The starting design was an 85-residue helical minibinder against the CRISPR-associated endoribonuclease Cas2 from Candidatus Lokiarchaeota archaeon. All structures and binding outcomes described here came from computation, not from experiment.

Target sequence: MNKKGVCVIRFIVIYDIPVEFDPIRKKISDILLSYYLIRLNYSVFFGELTYNKAEEVALKLEKVMKNVPGDVRIIPICKSCHSKVITIKSKFGDGYKVIEDILSM

Starting binder sequence: NREAWLEALEEAFEERLATLEEVAGGSDSPDVIALIEYFKIIYIAFSDLIEDDEDFNDDSFDDVMDALQRGFEKIKRKIRQILAQ

This is the structural model for those sequences.
Amino acid sequence: MNKKGVCVIRFIVIYDIPVEFDPIRKKISDILLSYYLIRLNYSVFFGELTYNKAEEVALKLEKVMKNVPGDVRIIPICKSCHSKVITIKSKFGDGYKVIEDILSM
Amino acid sequence: NREAWLEALEEAFEERLATLEEVAGGSDSPDVIALIEYFKIIYIAFSDLIEDDEDFNDDSFDDVMDALQRGFEKIKRKIRQILAQ
Repeated sequence: MNKKGVCVIRFIVIYDIPVEFDPIRKKISDILLSYYLIRLNYSVFFGELTYNKAEEVALKLEKVMKNVPGDVRIIPICKSCHSKVITIKSKFGDGYKVIEDILSM
Repeated sequence: NREAWLEALEEAFEERLATLEEVAGGSDSPDVIALIEYFKIIYIAFSDLIEDDEDFNDDSFDDVMDALQRGFEKIKRKIRQILAQ
């Protein structure tokens, strides 16, 4: 039995949905929050999932996107690559979205 | 007041993290590990907000602390559910 076959992978989830479809954007973010992913910006989430959980997310998002313009990408990132992420912030960022997300859960 | 907010947040985080690790009981479950990492990521995000936001105030801090507690309770409940399976 291989214990290394069940591990967590770091994922970035990016979606591009027209603002006119706000209810769909809300459904997507609620799904991602229910899997304990954290918002990085308006349309980007990050966190750790097992591959099976990532497949569950993909199936749920596929159903949400069936008749909706746009796309969703679930991107694995290795730990070493993640540690090299460069973040450039401006004073116009909205860091309060993470608070709102958690309080709504 | 930024330093005081950061100190209070760190203390609240460390106390709750210790509780989550105790509830986890040394489990090597990937789902439990991911939940504890999520709590750590929340802490970093809140610490960054306190440091970076020019308009951060006492009401903002109350919201951060409330969110930390709510996140903690949900994570704790989920870990217990996983371990009870």

The binder's helix 2 lay across the target, from V6, C7 and T50 at one end, past Y36 and the strand residues I38, F46 and E48, to a salt-bridged K89. Helices 2 and 3 together covered the target's Y96, I99, I102 and L103, and the loop between them reached Y96. Each mutant was made from the best design so far, called the parent, and compared with it. Swaps always refer to the binder.

## Mutant 1: D31E+Y38F+F56M

Binding to the target was assessed for D31E+Y38F+F56M, and the mutant was predicted to bind far less strongly than the parent. It could not be placed reliably. In the parent, Y38 leaned on target Y36, while D31 grazed target T50 and K53, and F56 grazed target Y96. The swaps removed a hydroxyl and an aromatic ring and lengthened an acid, but their effects could not be separated.

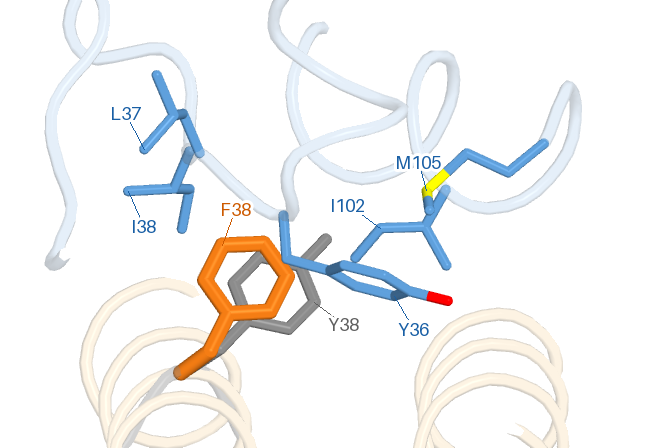
Y38F laid onto the parent's pose near target Y36, I38 and I102, with the old side chain gray, the new one orange and target residues blue. These views use one predicted model apiece and draw its polar contacts as dashes; the text goes by what most predictions agree on, which may be fewer bonds.

## Mutant 2: D31E+A67V+I75L

The D31E+A67V+I75L mutant seemed, in the model, to bind much more weakly than the parent. No dependable complex emerged. On helix 3, A67 had nestled against target I99, I102 and L103, and I75 against Y36. A branched valine may have crowded the alanine's site, although D31E was also common to this mutant and the previous one.

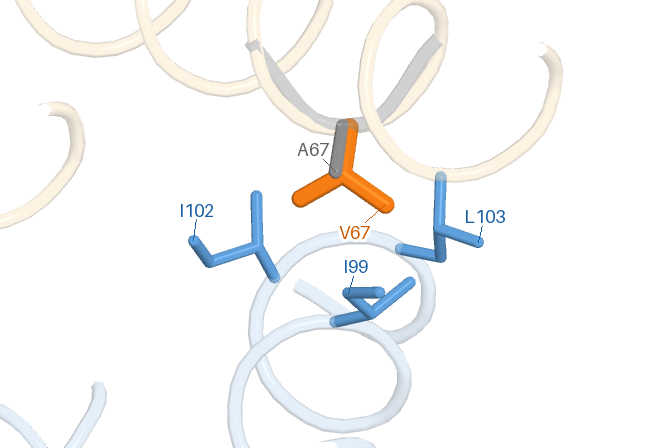
A67V overlaid on the parent's pose beside target I99, I102 and L103.

## Mutant 3: E37H+I41T+K74R

E37H+I41T+K74R, on helices 2 and 3 of the binder, strengthened predicted binding. E37 had sat close to the like charge of target E48. Histidine kept that contact without the negative charge and also reached target F46. T41 still met target I38 and F46, as isoleucine had. R74 preserved the lysine's hydrogen bond to the backbone of target M105 and added contact with Y36. Relief of repulsion and broader packing were both plausible contributors. This mutant became the parent.

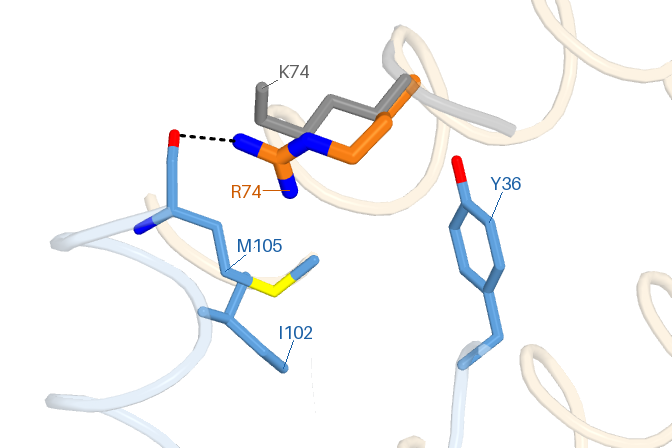
K74R with target Y36, I102 and M105.

## Mutant 4: D28E+A34L+L35Y

D28E+A34L+L35Y likely disfavored complex formation, and heavily. The model found no convincing arrangement. Loop residue D28 had made no lasting target contact, but on helix 2, A34 had rested against target E48 and L35 against Y36. Enlarging both neighbors may have held the helix off the surface.

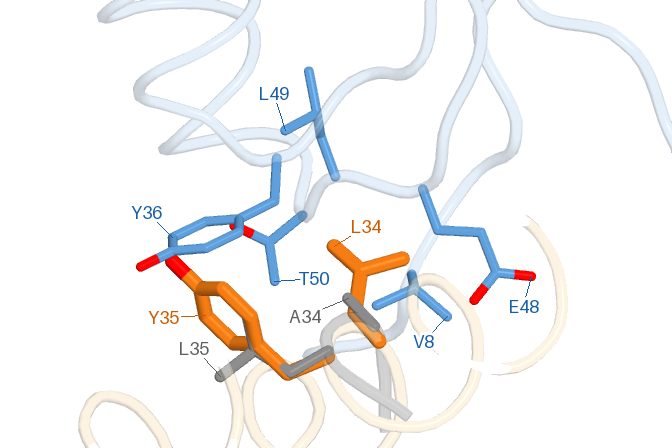
L35Y and A34L superposed on the parent's pose near target V8, Y36, E48 and T50.

## Mutant 5: A34G+E54R+S60V

When A34G+E54R+S60V was assessed, its predicted binding was weaker than the parent's. G34 lost the alanine's contact with target E48, and R54 gave up the glutamate's faint touch on target K91. V60 still met target Y96 but could not hydrogen-bond to it as serine had.

Elsewhere, H37 gained a hydrogen bond to target E48 but left F46, A67 left target I99, and R74 lost its bond to the target M105 backbone. These scattered losses probably added up.

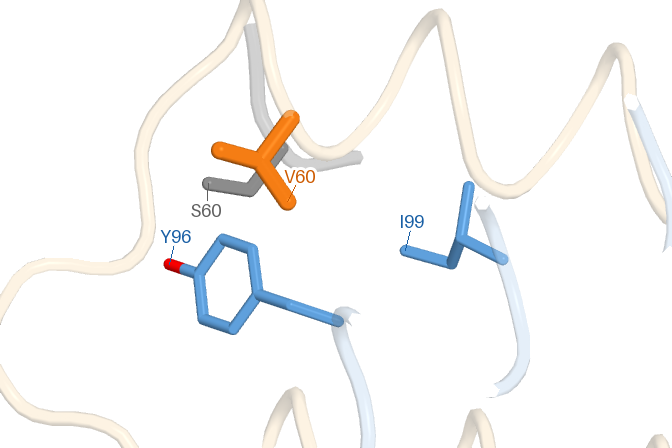
S60V beside target Y96 and I99.

## Mutant 6: A45M+F46Y+R74M

It appeared from the prediction that A45M+F46Y+R74M bound far less strongly than the parent. Its position on the target was unresolved. A45 had only brushed target I38, binder F46 had lain against target I99 and I102, and R74 had contacted target Y36 and M105. Added bulk, a hydroxyl in a nonpolar patch, or loss of the arginine's hydrogen bond could each have mattered.

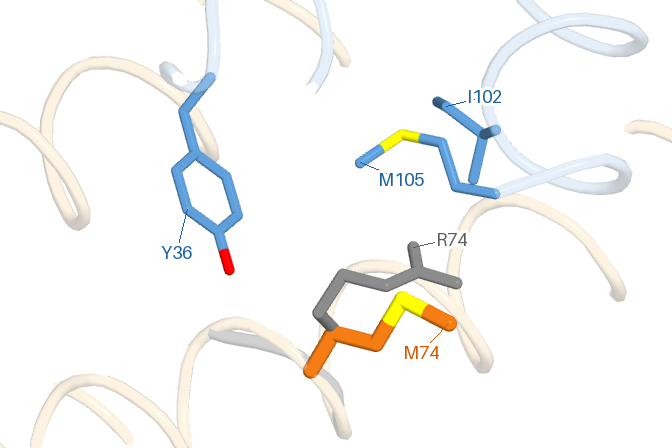
R74M laid onto the parent's pose with target Y36, I102 and M105.

## Mutant 7: A34V+I42L+D53E

A34V+I42L+D53E, in the binder's helix 2 and the following loop, sharply weakened predicted binding. No trustworthy placement was found. In the parent, A34 met target E48, I42 met target I102, and D53 hydrogen-bonded to target Y96. The swaps were chemically mild, so shape or reach may have been at issue.

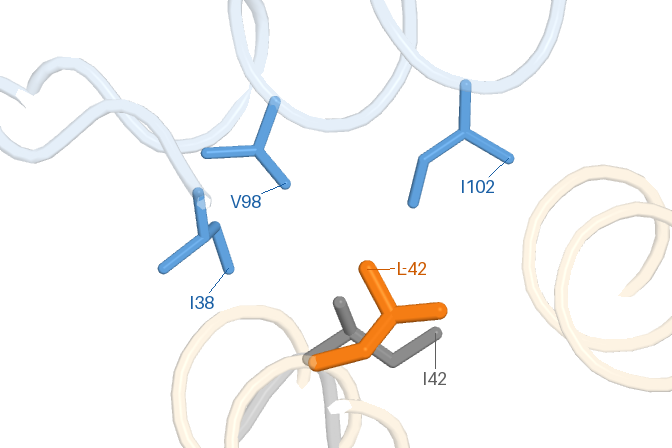
I42L overlaid on the parent's pose near target I38, V98 and I102.

## Mutant 8: A45L+L49V+D52P

A45L+L49V+D52P was expected to strongly disfavor complex formation. The binder did not settle on the target. All three positions lay on helix 2, where A45 had skimmed target I38, L49 had covered target G95 and Y96, and D52 had paired with target K89. Valine shortened the reach at 49, and proline removed the acid and could have distorted the helix.

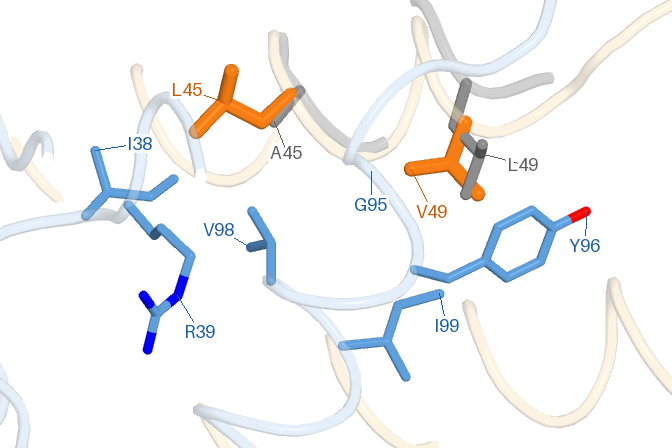
L49V and A45L superposed on the parent's pose near target I38, G95, Y96, V98 and I99.

## Mutant 9: L49Q

Binding was assessed for L49Q, and the mutant was predicted to bind much less strongly than the parent. This swap alone left no reliable complex. Leucine had fitted against target G95 and Y96. Glutamine is similar in size but polar, suggesting that the site needed a nonpolar side chain.

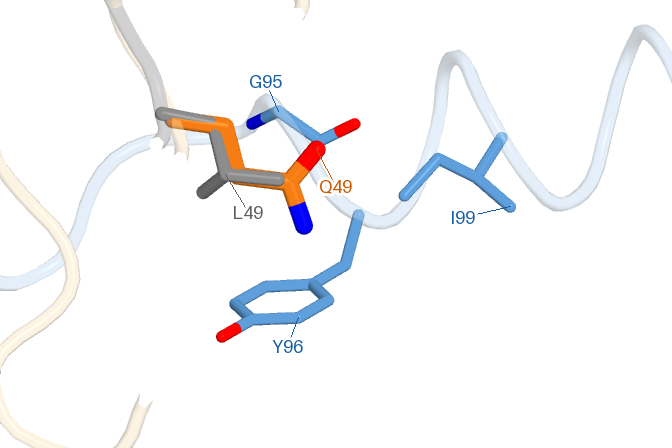
L49Q laid onto the parent's pose beside target G95, Y96 and I99.

## Mutant 10: P30S

The P30S mutant seemed, by computation, to bind less strongly than the parent. At the start of helix 2, proline had touched target V6, C7 and T50. Serine retained only V6, adding a hydrogen bond to its backbone. That bond apparently did not repay the loss of the ring's wider contact and rigidity.

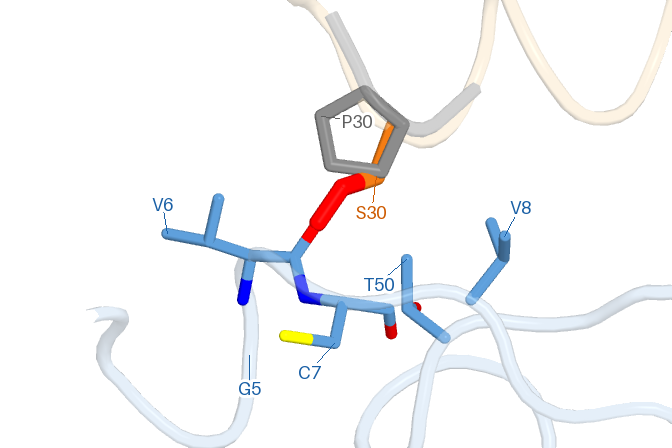
P30S with target V6, C7 and T50.

## Mutant 11: F56N

F56N in the binder's loop greatly weakened predicted binding. The model could not position the mutant with any certainty. F56 had made only glancing contact with target Y96, too little to explain the result. Its ring may instead have supported the loop's shape.

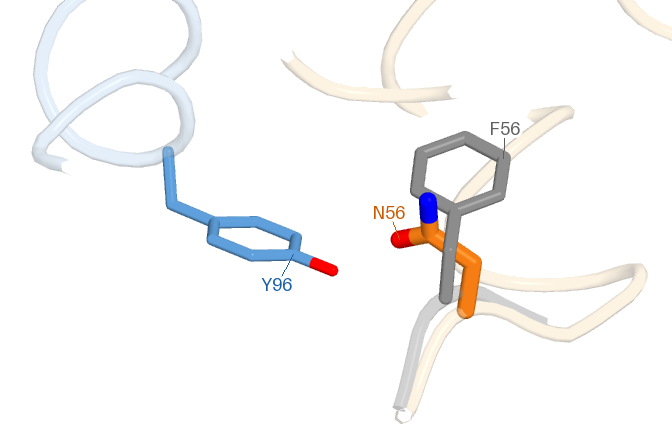
F56N overlaid on the parent's pose next to target Y96.

## Mutant 12: D28T+H37E+T41N

D28T+H37E+T41N likely disfavored complex formation by a wide margin. No credible complex formed in the model. D28 had lacked a steady partner, whereas H37 had met target F46 and E48, and T41 target I38 and F46. The swaps restored an acid near E48 and set an amide against nonpolar residues. The starting design had docked with E37, so that charge was unlikely to be the whole cause.

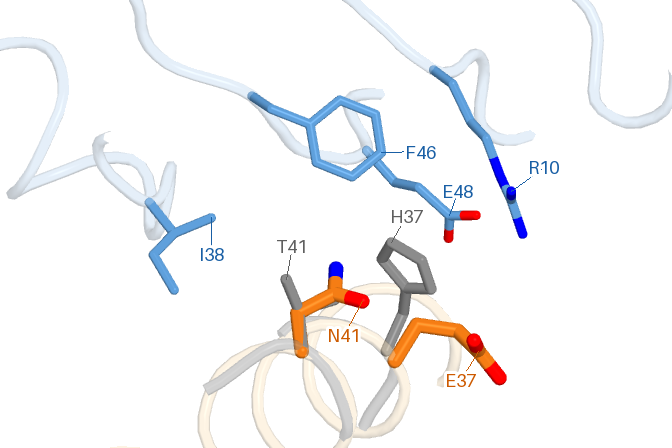
H37E and T41N superposed on the parent's pose near target I38, F46 and E48.

## Mutant 13: R70L

On assessment, R70L was predicted to bind about as strongly as the parent. On helix 3, arginine had touched target I102 and hydrogen-bonded to the L103 backbone. Leucine made nonpolar contact with both, while R74 gained a bond to the target I102 backbone and left Y36. The exchanges seemed to balance, and the parent was kept.

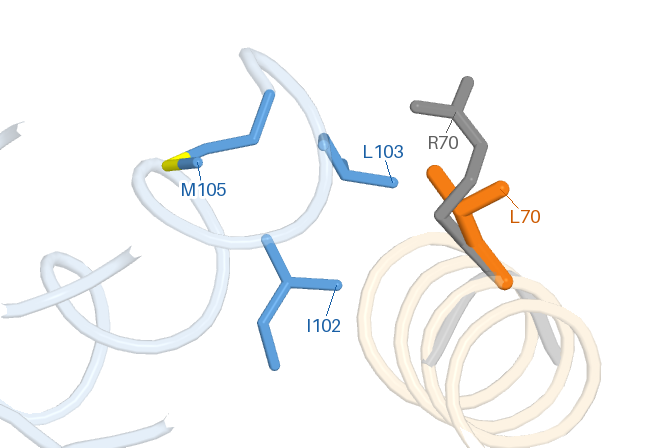
R70L beside target I102, L103 and M105.

## Mutant 14: A45L+D53E+D63M

It seemed that A45L+D53E+D63M bound far less strongly than the parent in the model. L45 reached target I38, L40, F46 and V98, where alanine had hardly touched I38. E53 traded the aspartate's hydrogen bond to target Y96 for a salt bridge with K89, and M63 firmed up a marginal contact with target I99.

The whole binder shifted, however. P30 left target V6 and T50, A34 moved from target E48 to Y36, and H37 picked up target V8 and a hydrogen bond to E48. The new contacts apparently did not compensate for the displacement.

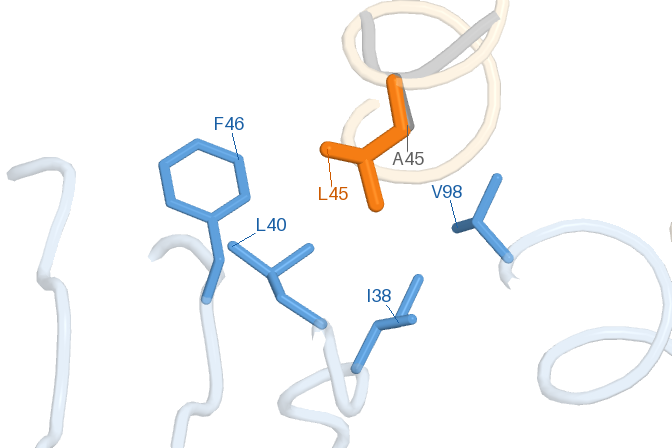
A45L with target I38, L40, F46 and V98, the old binder laid onto the new pose.

## Mutant 15: D63E

D63E on the binder's helix 3 left predicted binding essentially as it was. Aspartate had skimmed target I99 and L103, and glutamate skimmed Y96 and I99. R74 gained a hydrogen bond to the target I102 backbone, without evident benefit. Either acid seemed to suit this peripheral site, and the parent stayed.

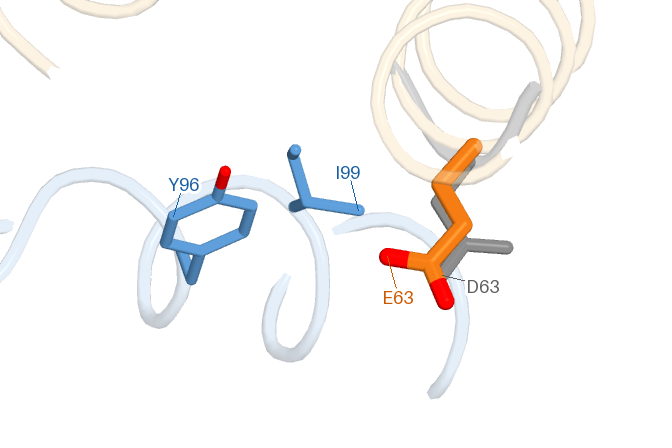
D63E near target Y96 and I99.

## Mutant 16: R70K

R70K likely left complex formation unaffected. Lysine rested against target L103 without the arginine's backbone hydrogen bond or its contact with I102. As with R70L, the bond appeared dispensable. The swap was not carried forward.

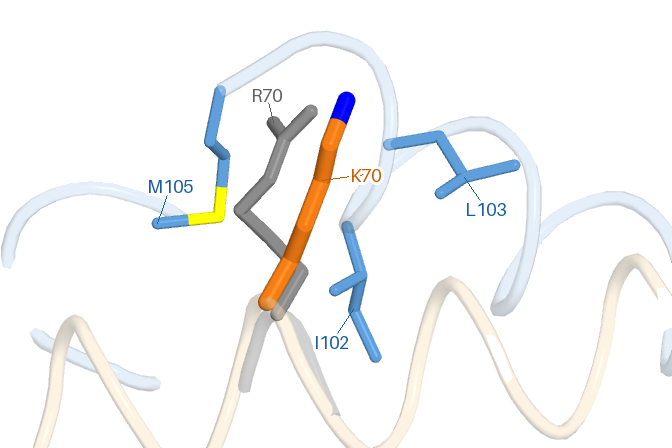
R70K with target I102, L103 and M105.

## Mutant 17: D53I

Binding was assessed for D53I, and the mutant was predicted to bind far more weakly than the parent. It had no well-defined place on the target. D53 had both touched and hydrogen-bonded to target Y96. A branched, nonpolar side chain may have suited neither this contact nor the loop's conformation.

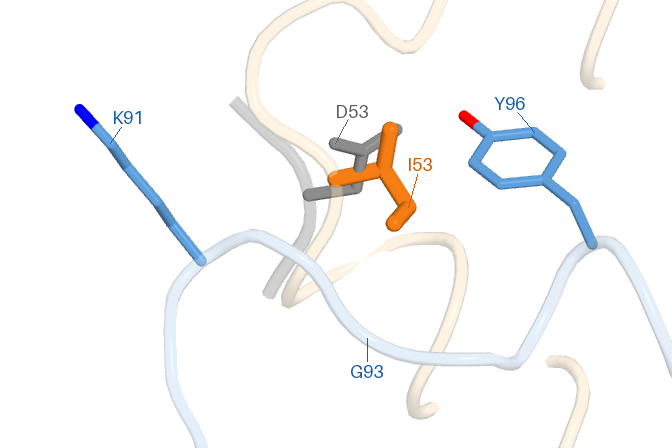
D53I laid onto the parent's pose near target K91, G93 and Y96.

## Mutant 18: D53N

The D53N mutant appeared, in the prediction, to bind more strongly than the parent. Asparagine stayed against target Y96 but dropped the hydrogen bond. Binder D55 now touched and bonded to that tyrosine, S60 let go of it, and L49 extended to target I99. A neutral, polar residue of aspartate's size may have let the loop settle more favorably. This mutant became the parent.

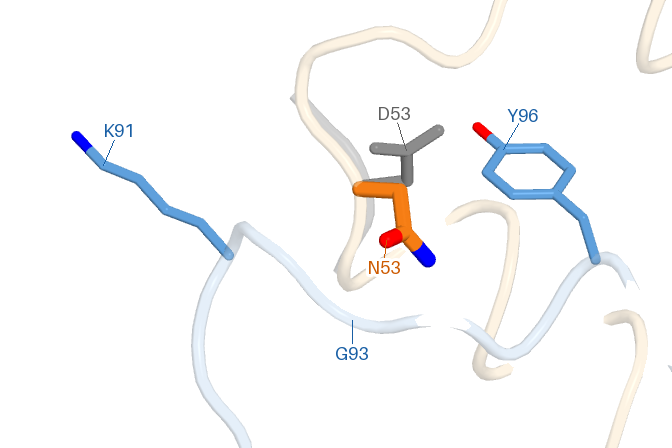
D53N beside target K91, G93 and Y96.

## Mutant 19: I42V

I42V on the binder's helix 2 left predicted binding about the same. Valine kept the isoleucine's contact with target I102, although binder K78 drifted from target Y36. The smaller branched side chain seemed sufficient, and the parent was retained.

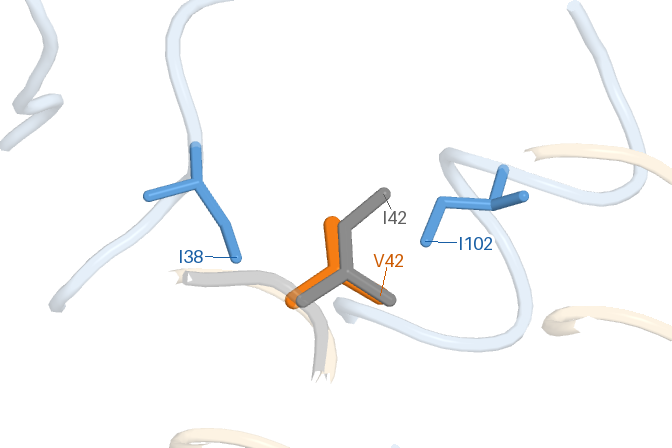
I42V with target I38 and I102.

## The resulting design

The best design was mutant 18, carrying E37H+I41T+K74R+D53N. It was predicted to bind more strongly than the start, with a confidently modelled interface. In its final model, binder D31 and E54 also formed salt bridges with target K53 and K91, respectively.

Final binder sequence: NREAWLEALEEAFEERLATLEEVAGGSDSPDVIALIHYFKTIYIAFSDLIEDNEDFNDDSFDDVMDALQRGFERIKRKIRQILAQ

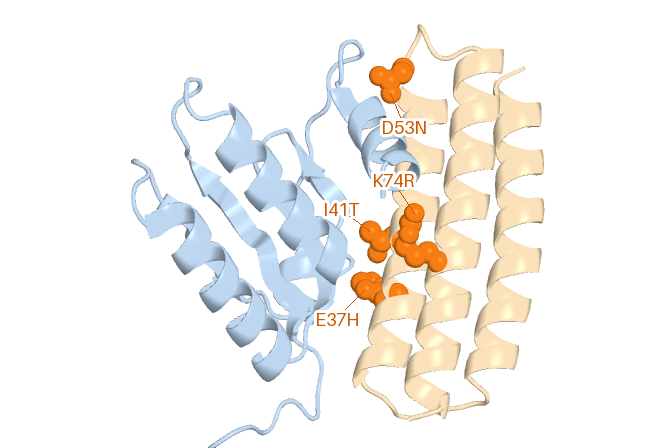
The whole final complex, with the target pale blue, the binder pale orange and side chains that differ from the start as orange spheres.

## What the target wanted

The predictions favored nonpolar cover for the target's helical patch from G95 to L103, supplied by binder I42, F46, L49, V64 and A67. The evidence was clearest for leucine at 49, while 42 also accepted valine. Around target Y96, they favored a loop with a small, neutral, polar residue at 53, a hydrogen-bonding D55 and an aromatic F56. Proline was preferred to serine at 30, against target V6, C7 and T50.

Binder H37, T41 and R74 were favored as a set, placing histidine rather than an acid by target E48 and arginine between target Y36 and M105. Binder L35 and Y38 flanked target Y36, and the acids D48 and D52 paired with target K89, though none was tested alone. Position 63 accepted either acid, and 70 accepted arginine, lysine or leucine.

The predictions argued against glutamine at 49, isoleucine at 53 and asparagine at 56. Larger side chains at binder A34, A45 and A67 also accompanied large predicted losses, but always alongside other swaps, so keeping them small was a more tentative lesson.